# Designing a minibinder for a CBM20 domain-containing protein

The target is a CBM20 domain-containing protein from Gammaproteobacteria.

Target sequence: MPASGRRAGSVVTVIVAKYDVGFGNSLYIRGEGAGLSWDTSVLMKNVENDVWVWTTNEMTEGMVSFKFLINDSTEHWSSGDNLSASAGETTTVSPSF

Starting binder: DEEEEEETAEARRRRNRRLVIRFFERLIRRYQGQLRDIERNGGMSAAEARALKERLEEKIETLQAIIEALRANA

Every structure here is predicted, and every statement about binding is inferred from those predictions, with nothing measured.

## Leu70 to Ile

What happens when Leu70, in the binder's second helix and only grazing the target's Val12, Val14 and Thr90, becomes Ile?

Computed binding goes up sharply, and the edit is kept. Ile70 settles against the target's Val14, and the binder's Tyr31 gains a hydrogen bond to the target's Glu48. Branching nearer the backbone may suit this spot better than leucine's shape.

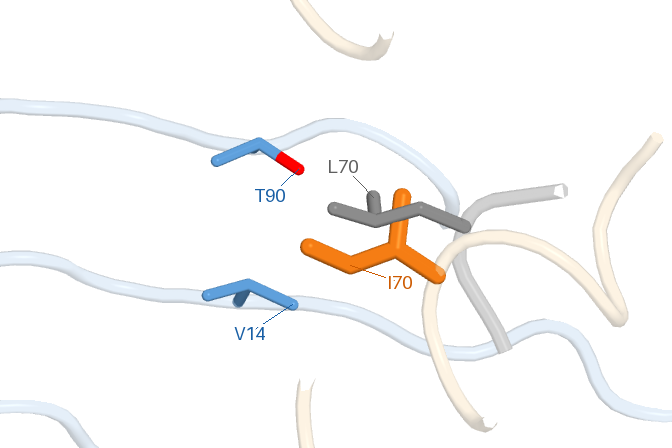
Leu70 to Ile beside Val14 and Thr90, with the old side chain gray, the new one orange and target residues blue. These views use one predicted model apiece and draw its polar contacts as dashes; the text follows the consensus of the predictions, so the two can differ.

## Leu27 to Gln, Arg30 to Lys, Ala69 to Leu, Asn73 to His

The binder's Leu27 touches the target's Glu48, and Arg30 forms a salt bridge with it. Ala69 and Asn73 meet the target's Val12, with Asn73 also touching Val11 and hydrogen bonding to the Val12 backbone. What if all four change?

The predicted effect is strongly negative. No reliable binding position emerges, so the cause cannot be assigned to one edit.

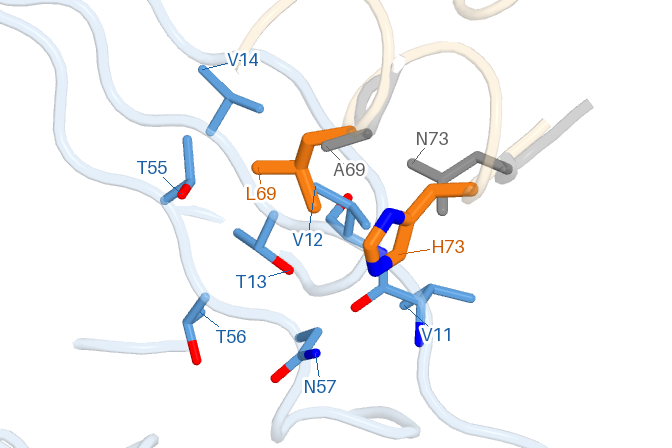
Asn73 to His and Ala69 to Leu, laid onto the earlier design's pose, near the target's Val11, Val12 and Val14.

## Asn16 to Gln, Lys59 to Leu, Ile66 to Met, Ile70 to Leu

Binder residues Asn16 and Lys59 hydrogen bond to the target's Thr90 and Asn46, respectively. Ile66 lies against the target's Val53 and Thr55, and Ile70 against Val14. How does replacing them go?

Computed binding goes down steeply. Those hydrogen bonds disappear, Met66 trades Thr55 for Lys45, and Leu70 shifts to Val12. Undoing the earlier gain at position 70 probably contributes.

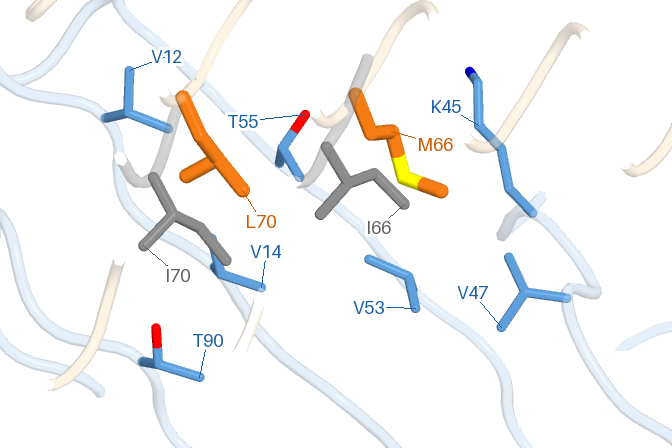
Ile66 to Met and Ile70 to Leu among the target's Val12, Val14, Lys45, Val53 and Thr55.

## Phe24 to Leu, Tyr31 to Ile, Ala69 to Val, Ile70 to Gly

In the binder, Phe24 brushes the target's Val16, Val47 and Val53, while Tyr31 hydrogen bonds to Glu48 and the Val47 backbone. Ala69 and Ile70 touch the target's Val12 and Val14. What do these replacements bring?

They bring a large negative predicted effect and no dependable pose. Ile cannot make tyrosine's side-chain hydrogen bonds, and glycine tends to destabilize helices, but neither cause is isolated.

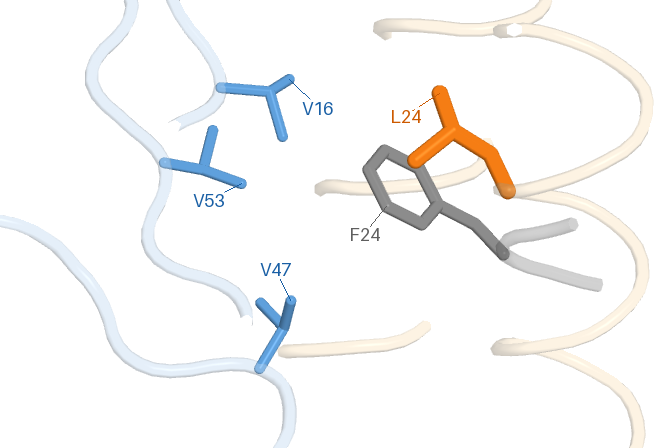
Phe24 to Leu near the target's Val16, Val47 and Val53.

## Ile66 to Leu

Does it matter if the binder's Ile66, resting on the target's Val53 and Thr55, becomes its isomer Leu?

Computed binding goes down. Leu66 keeps Val53 but loses Thr55. The two side chains are similarly hydrophobic, so shape is the likely difference.

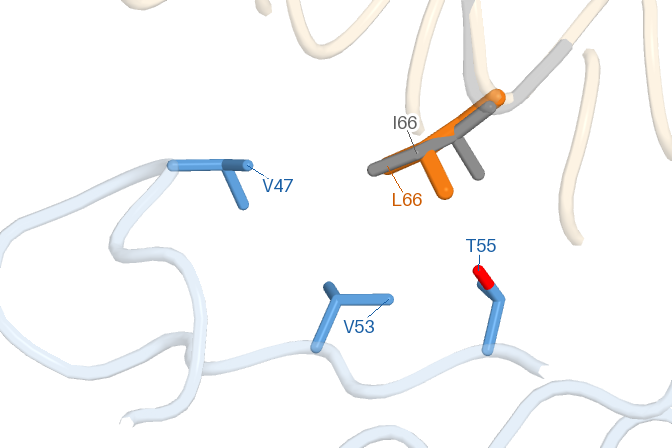
Ile66 to Leu beside the target's Val47, Val53 and Thr55.

## Tyr31 to His

The binder's Tyr31 hydrogen bonds to the target's Glu48 and the backbone of Val47. How does His fare there?

The predicted effect is positive, making this the best design so far. His31 retains only the backbone bond, while the binder's Lys59 and Thr62 now reach Val47, and Phe23 reaches the target's Lys18. The shorter ring may let the helices sit closer.

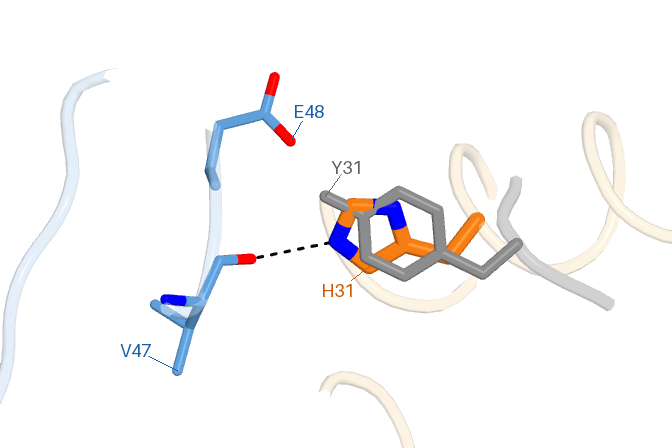
Tyr31 to His next to the target's Val47 and Glu48.

## Glu58 to Asp

What comes of shortening the binder's Glu58, which has no lasting target contact, to Asp?

Computed binding stays about level, and Glu remains. Asp58 keeps the negative charge and only skims the target's Lys45, apparently too lightly to matter.

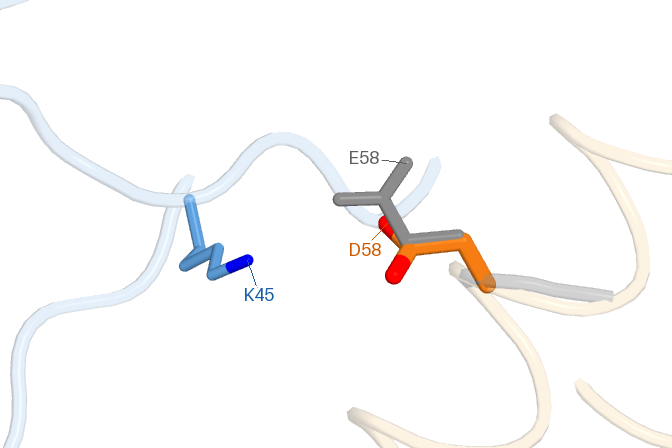
Glu58 to Asp near the target's Lys45.

## Asn73 to Leu

The binder's Asn73 touches the target's Val11 and Val12 and hydrogen bonds to the backbones of Val12 and Gly88. What does similarly sized Leu do?

It has a strongly negative predicted effect. Leu73 lies against Ser10, Val11 and Val12, but the hydrogen bonds are gone, and the binder's Asn16 and Ile66 also lose contacts. The amide probably fastens this end of the helix to exposed target backbone, which a hydrocarbon cannot do.

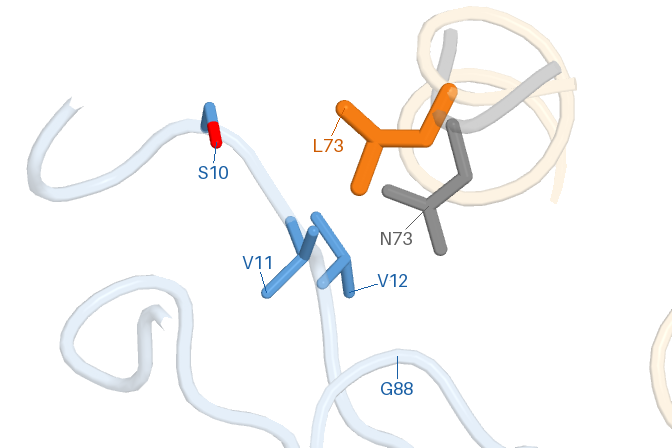
Asn73 to Leu among the target's Ser10, Val11, Val12 and Gly88.

## Phe23 to Leu, Lys59 to Arg, Leu63 to Met, Ile66 to Val

The binder's Phe23 touches the target's Lys18 and Val51. Lys59 hydrogen bonds to the target's Asn46 and, like Leu63, meets Val47, while Ile66 spans Val14, Val53 and Thr55. Where does changing all four lead?

Computed binding goes up, and all four edits carry forward. Arg59 keeps the hydrogen bond and stretches along Asn46, Val47 and Glu48. Met63 stays on Val47, Val66 holds only Val14, and Leu23 has no steady partner. Arginine's wider reach may help, though the credit belongs to the group.

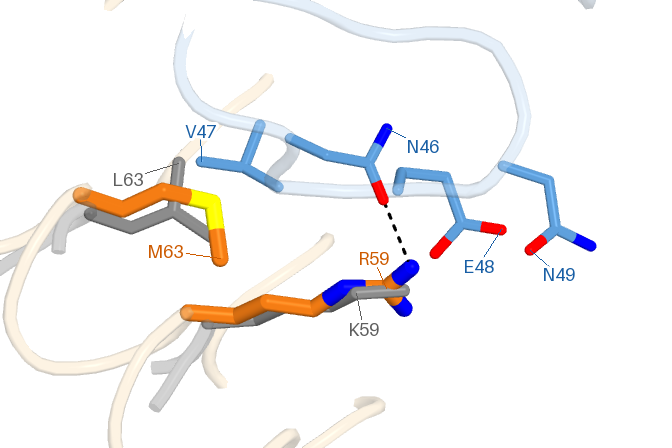
Lys59 to Arg and Leu63 to Met along the target's Asn46, Val47 and Glu48.

## Ala9 to Arg

Ala9, in the binder's first helix, makes no steady target contact. Does Arg change anything?

The predicted effect is neutral, so Ala stays. Arg9 finds no partner either, presumably because it sits away from the interface.

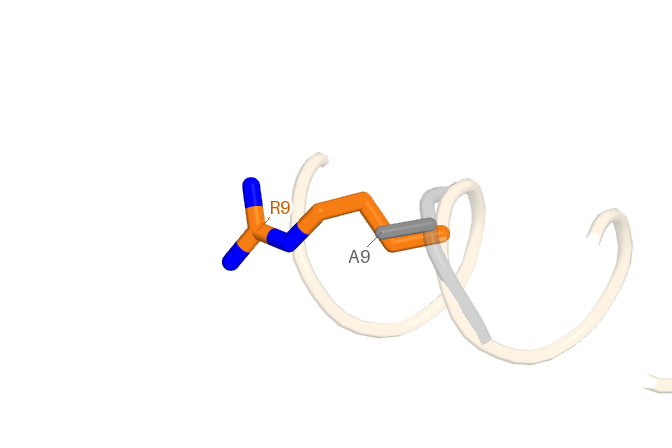
Ala9 to Arg, with no target residue close enough to draw.

## Arg30 to Lys

What if Lys replaces the binder's Arg30, the salt-bridge partner of the target's Glu48?

Computed binding hardly moves, and Arg is retained. Lys30 forms the same bridge, suggesting that either positive side chain serves.

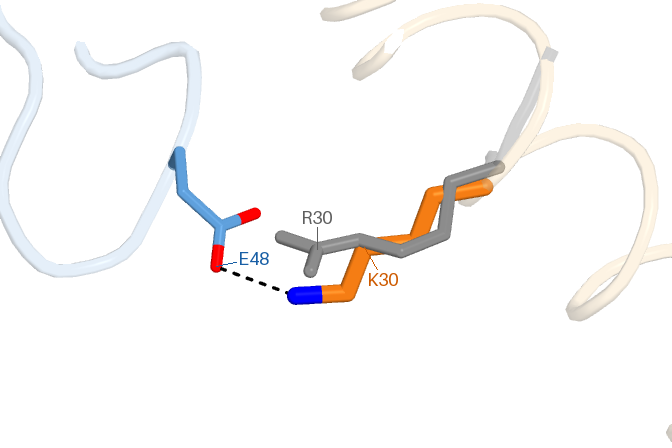
Arg30 to Lys beside the target's Glu48.

## Arg59 to Leu

The binder's Arg59 hydrogen bonds to the target's Asn46 and runs along Val47 and Glu48. How does Leu compare?

Here the predicted effect is negative. Leu59 reaches only Val47, and the binder's Thr62 loses that residue. New hydrophobic contacts with the target's Val51 and Val53 elsewhere seem not to make up for the long, polar side chain.

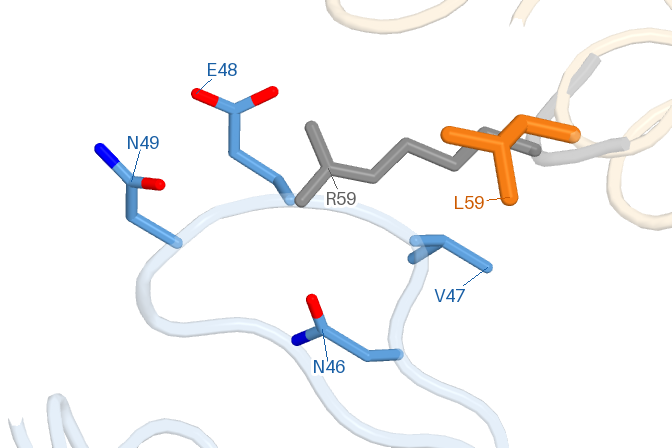
Arg59 to Leu near the target's Asn46, Val47 and Glu48.

## Leu27 to Ile

What follows when the binder's Leu27, lying against the target's Glu48, becomes Ile?

Computed binding is essentially unchanged, and the edit is set aside. Ile27 touches both Glu48 and Val51, and the binder's Phe24 gains the target's Val16 and Val53. More contacts do not necessarily improve the prediction.

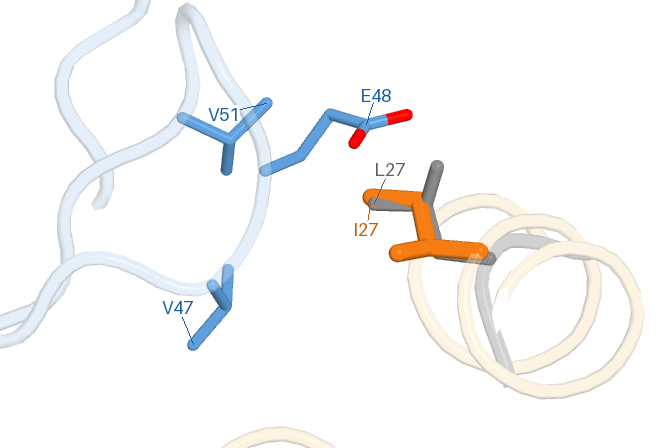
Leu27 to Ile beside the target's Val47, Glu48 and Val51.

## Asn16 to Ala

In the best design so far, the binder's Asn16 only grazes the target's Thr90. What does trimming it to Ala do?

The predicted effect is negligible, and Asn stays. Ala16 grazes Thr90 too. Asparagine's earlier backbone hydrogen bond had already gone, so there was probably little to lose.

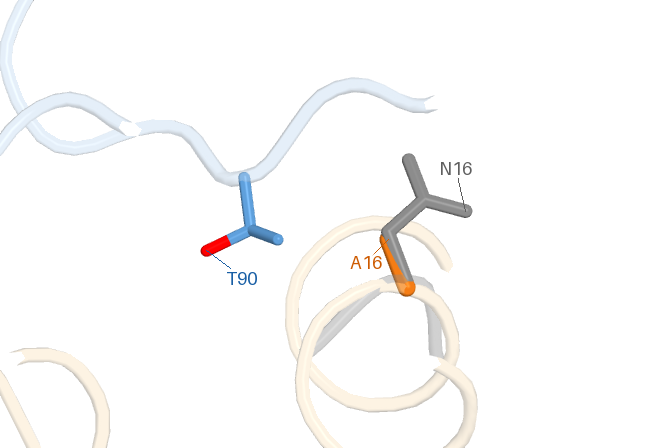
Asn16 to Ala near the target's Thr90.

## Phe24 to Thr

The binder's Phe24 now rests against the target's Val47. How does Thr do in its place?

Computed binding goes far down, and the binder has no reliable placement. A small, polar side chain probably cannot cover this valine-rich surface, and it may also weaken the binder's own core.

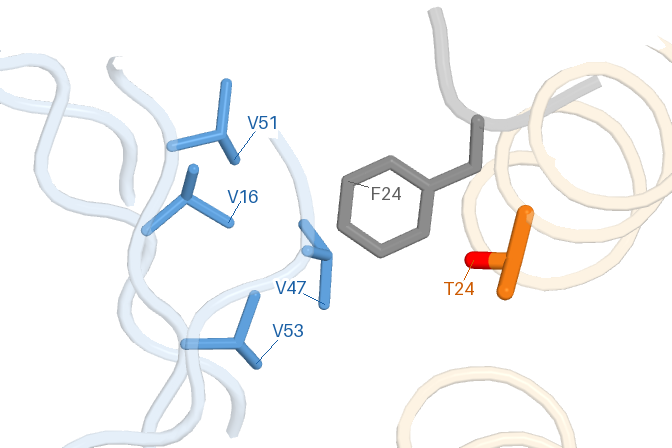
Phe24 to Thr facing the target's Val16, Val47, Val51 and Val53.

## Ile70 to Glu

By now the binder's Ile70 only brushes the target's Val14 and Thr90. What happens with charged Glu?

Computed binding holds roughly steady, and Ile is kept. Glu70 touches and hydrogen bonds to Thr90, while the binder's Asn73 loses some contacts, so gains and losses may cancel. Position 70 apparently need not be hydrophobic in this design.

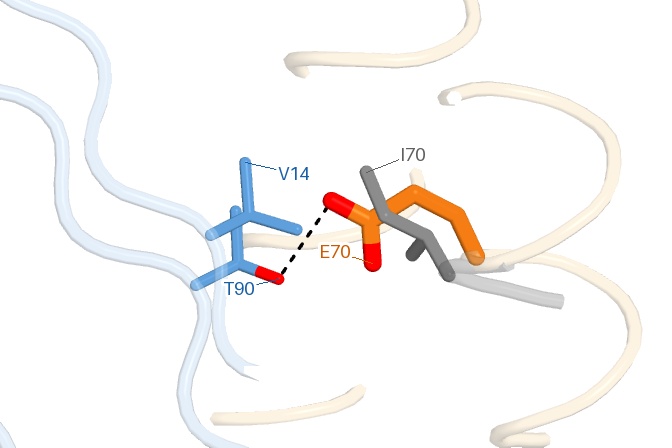
Ile70 to Glu beside the target's Val14 and Thr90.

## Asp1 to Asn, Arg30 to Lys, Ile38 to Val, Arg59 to Trp

Binder residues Asp1 and Ile38 have no steady target contact. Arg30 pairs with the target's Glu48, and Arg59 lines Asn46 through Glu48, hydrogen bonding to Asn46. What is the combined result?

The predicted effect is large and negative. Lys30 keeps its bridge, and Trp59 covers the same stretch but bonds to the backbone of Asn46. Since Lys30 was neutral alone, the bulky, uncharged Trp is a plausible cause, though the contacts do not explain so large a drop.

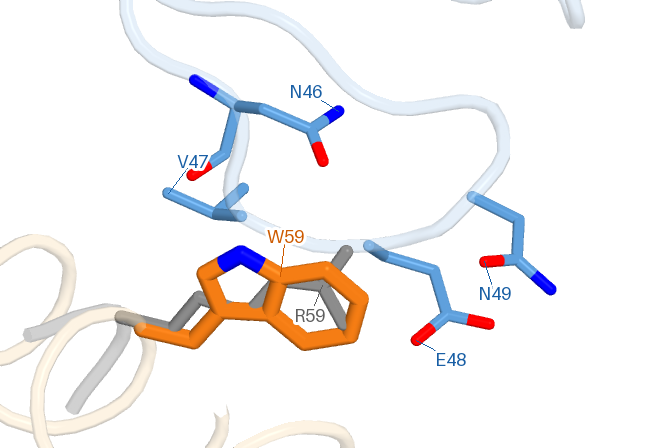
Arg59 to Trp along the target's Asn46, Val47 and Glu48.

## Arg13 to Lys, Leu27 to Asp, Arg30 to Glu, Asn73 to Asp

The binder's Arg13 touches the target's Glu89, Leu27 and Arg30 engage Glu48, and Asn73 bonds to the backbones of Val12 and Gly88. How does this set of swaps turn out?

Computed binding goes down heavily, leaving no trustworthy pose. Asp27 and Glu30 would likely repel Glu48, and Asp73 lacks the amide's hydrogen bond donor. Their separate shares are unknown.

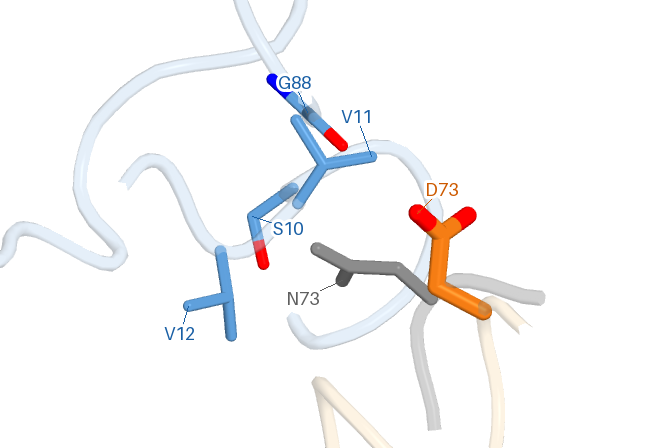
Asn73 to Asp near the target's Ser10, Val11, Val12 and Gly88.

## The final design

The best design overall combines Phe23 to Leu, Tyr31 to His, Lys59 to Arg, Leu63 to Met, Ile66 to Val and Leu70 to Ile. Its predicted binding is far above that of the starting binder, and its interface is modelled with confidence.

Final binder: DEEEEEETAEARRRRNRRLVIRLFERLIRRHQGQLRDIERNGGMSAAEARALKERLEERIETMQAVIEAIRANA

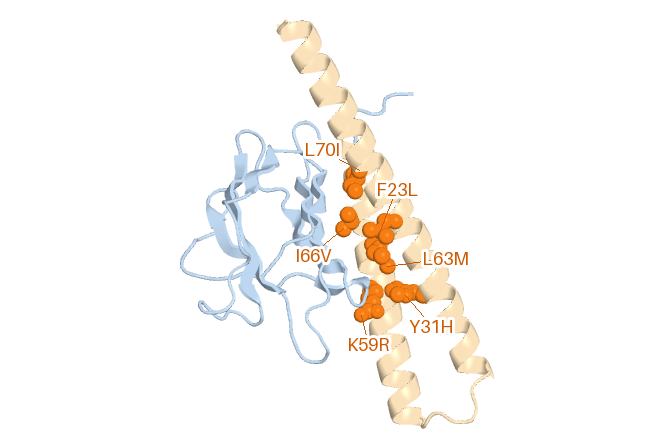
The final complex, with the target pale blue, the binder pale orange and side chains that differ from the start as orange spheres.

## What does this target want from a binder?

The predictions favor hydrophobic cover for the target's valines, with polar groups at the edges. Binder residues Phe24, Thr62 and Met63 surround the target's Val47, while Val20, Val66 and Ala69 meet Val16, Val14 and Val12. Position 24 appears to need a large hydrophobic side chain, and Ile does better than Leu at 66 and 70, although Val also features at 66 and Glu is tolerated at 70.

At the edges, the predictions favor binder Asn73 for the backbones of the target's Val12 and Gly88, His31 for the Val47 backbone, a long, positive hydrogen bond donor at 59 for Asn46, and Arg or Lys at 30 for Glu48. They argue against Thr at 24 and Leu at 59 or 73. On the weaker evidence of combined edits, they also discourage Trp at 59 and acidic residues facing the target's Glu48.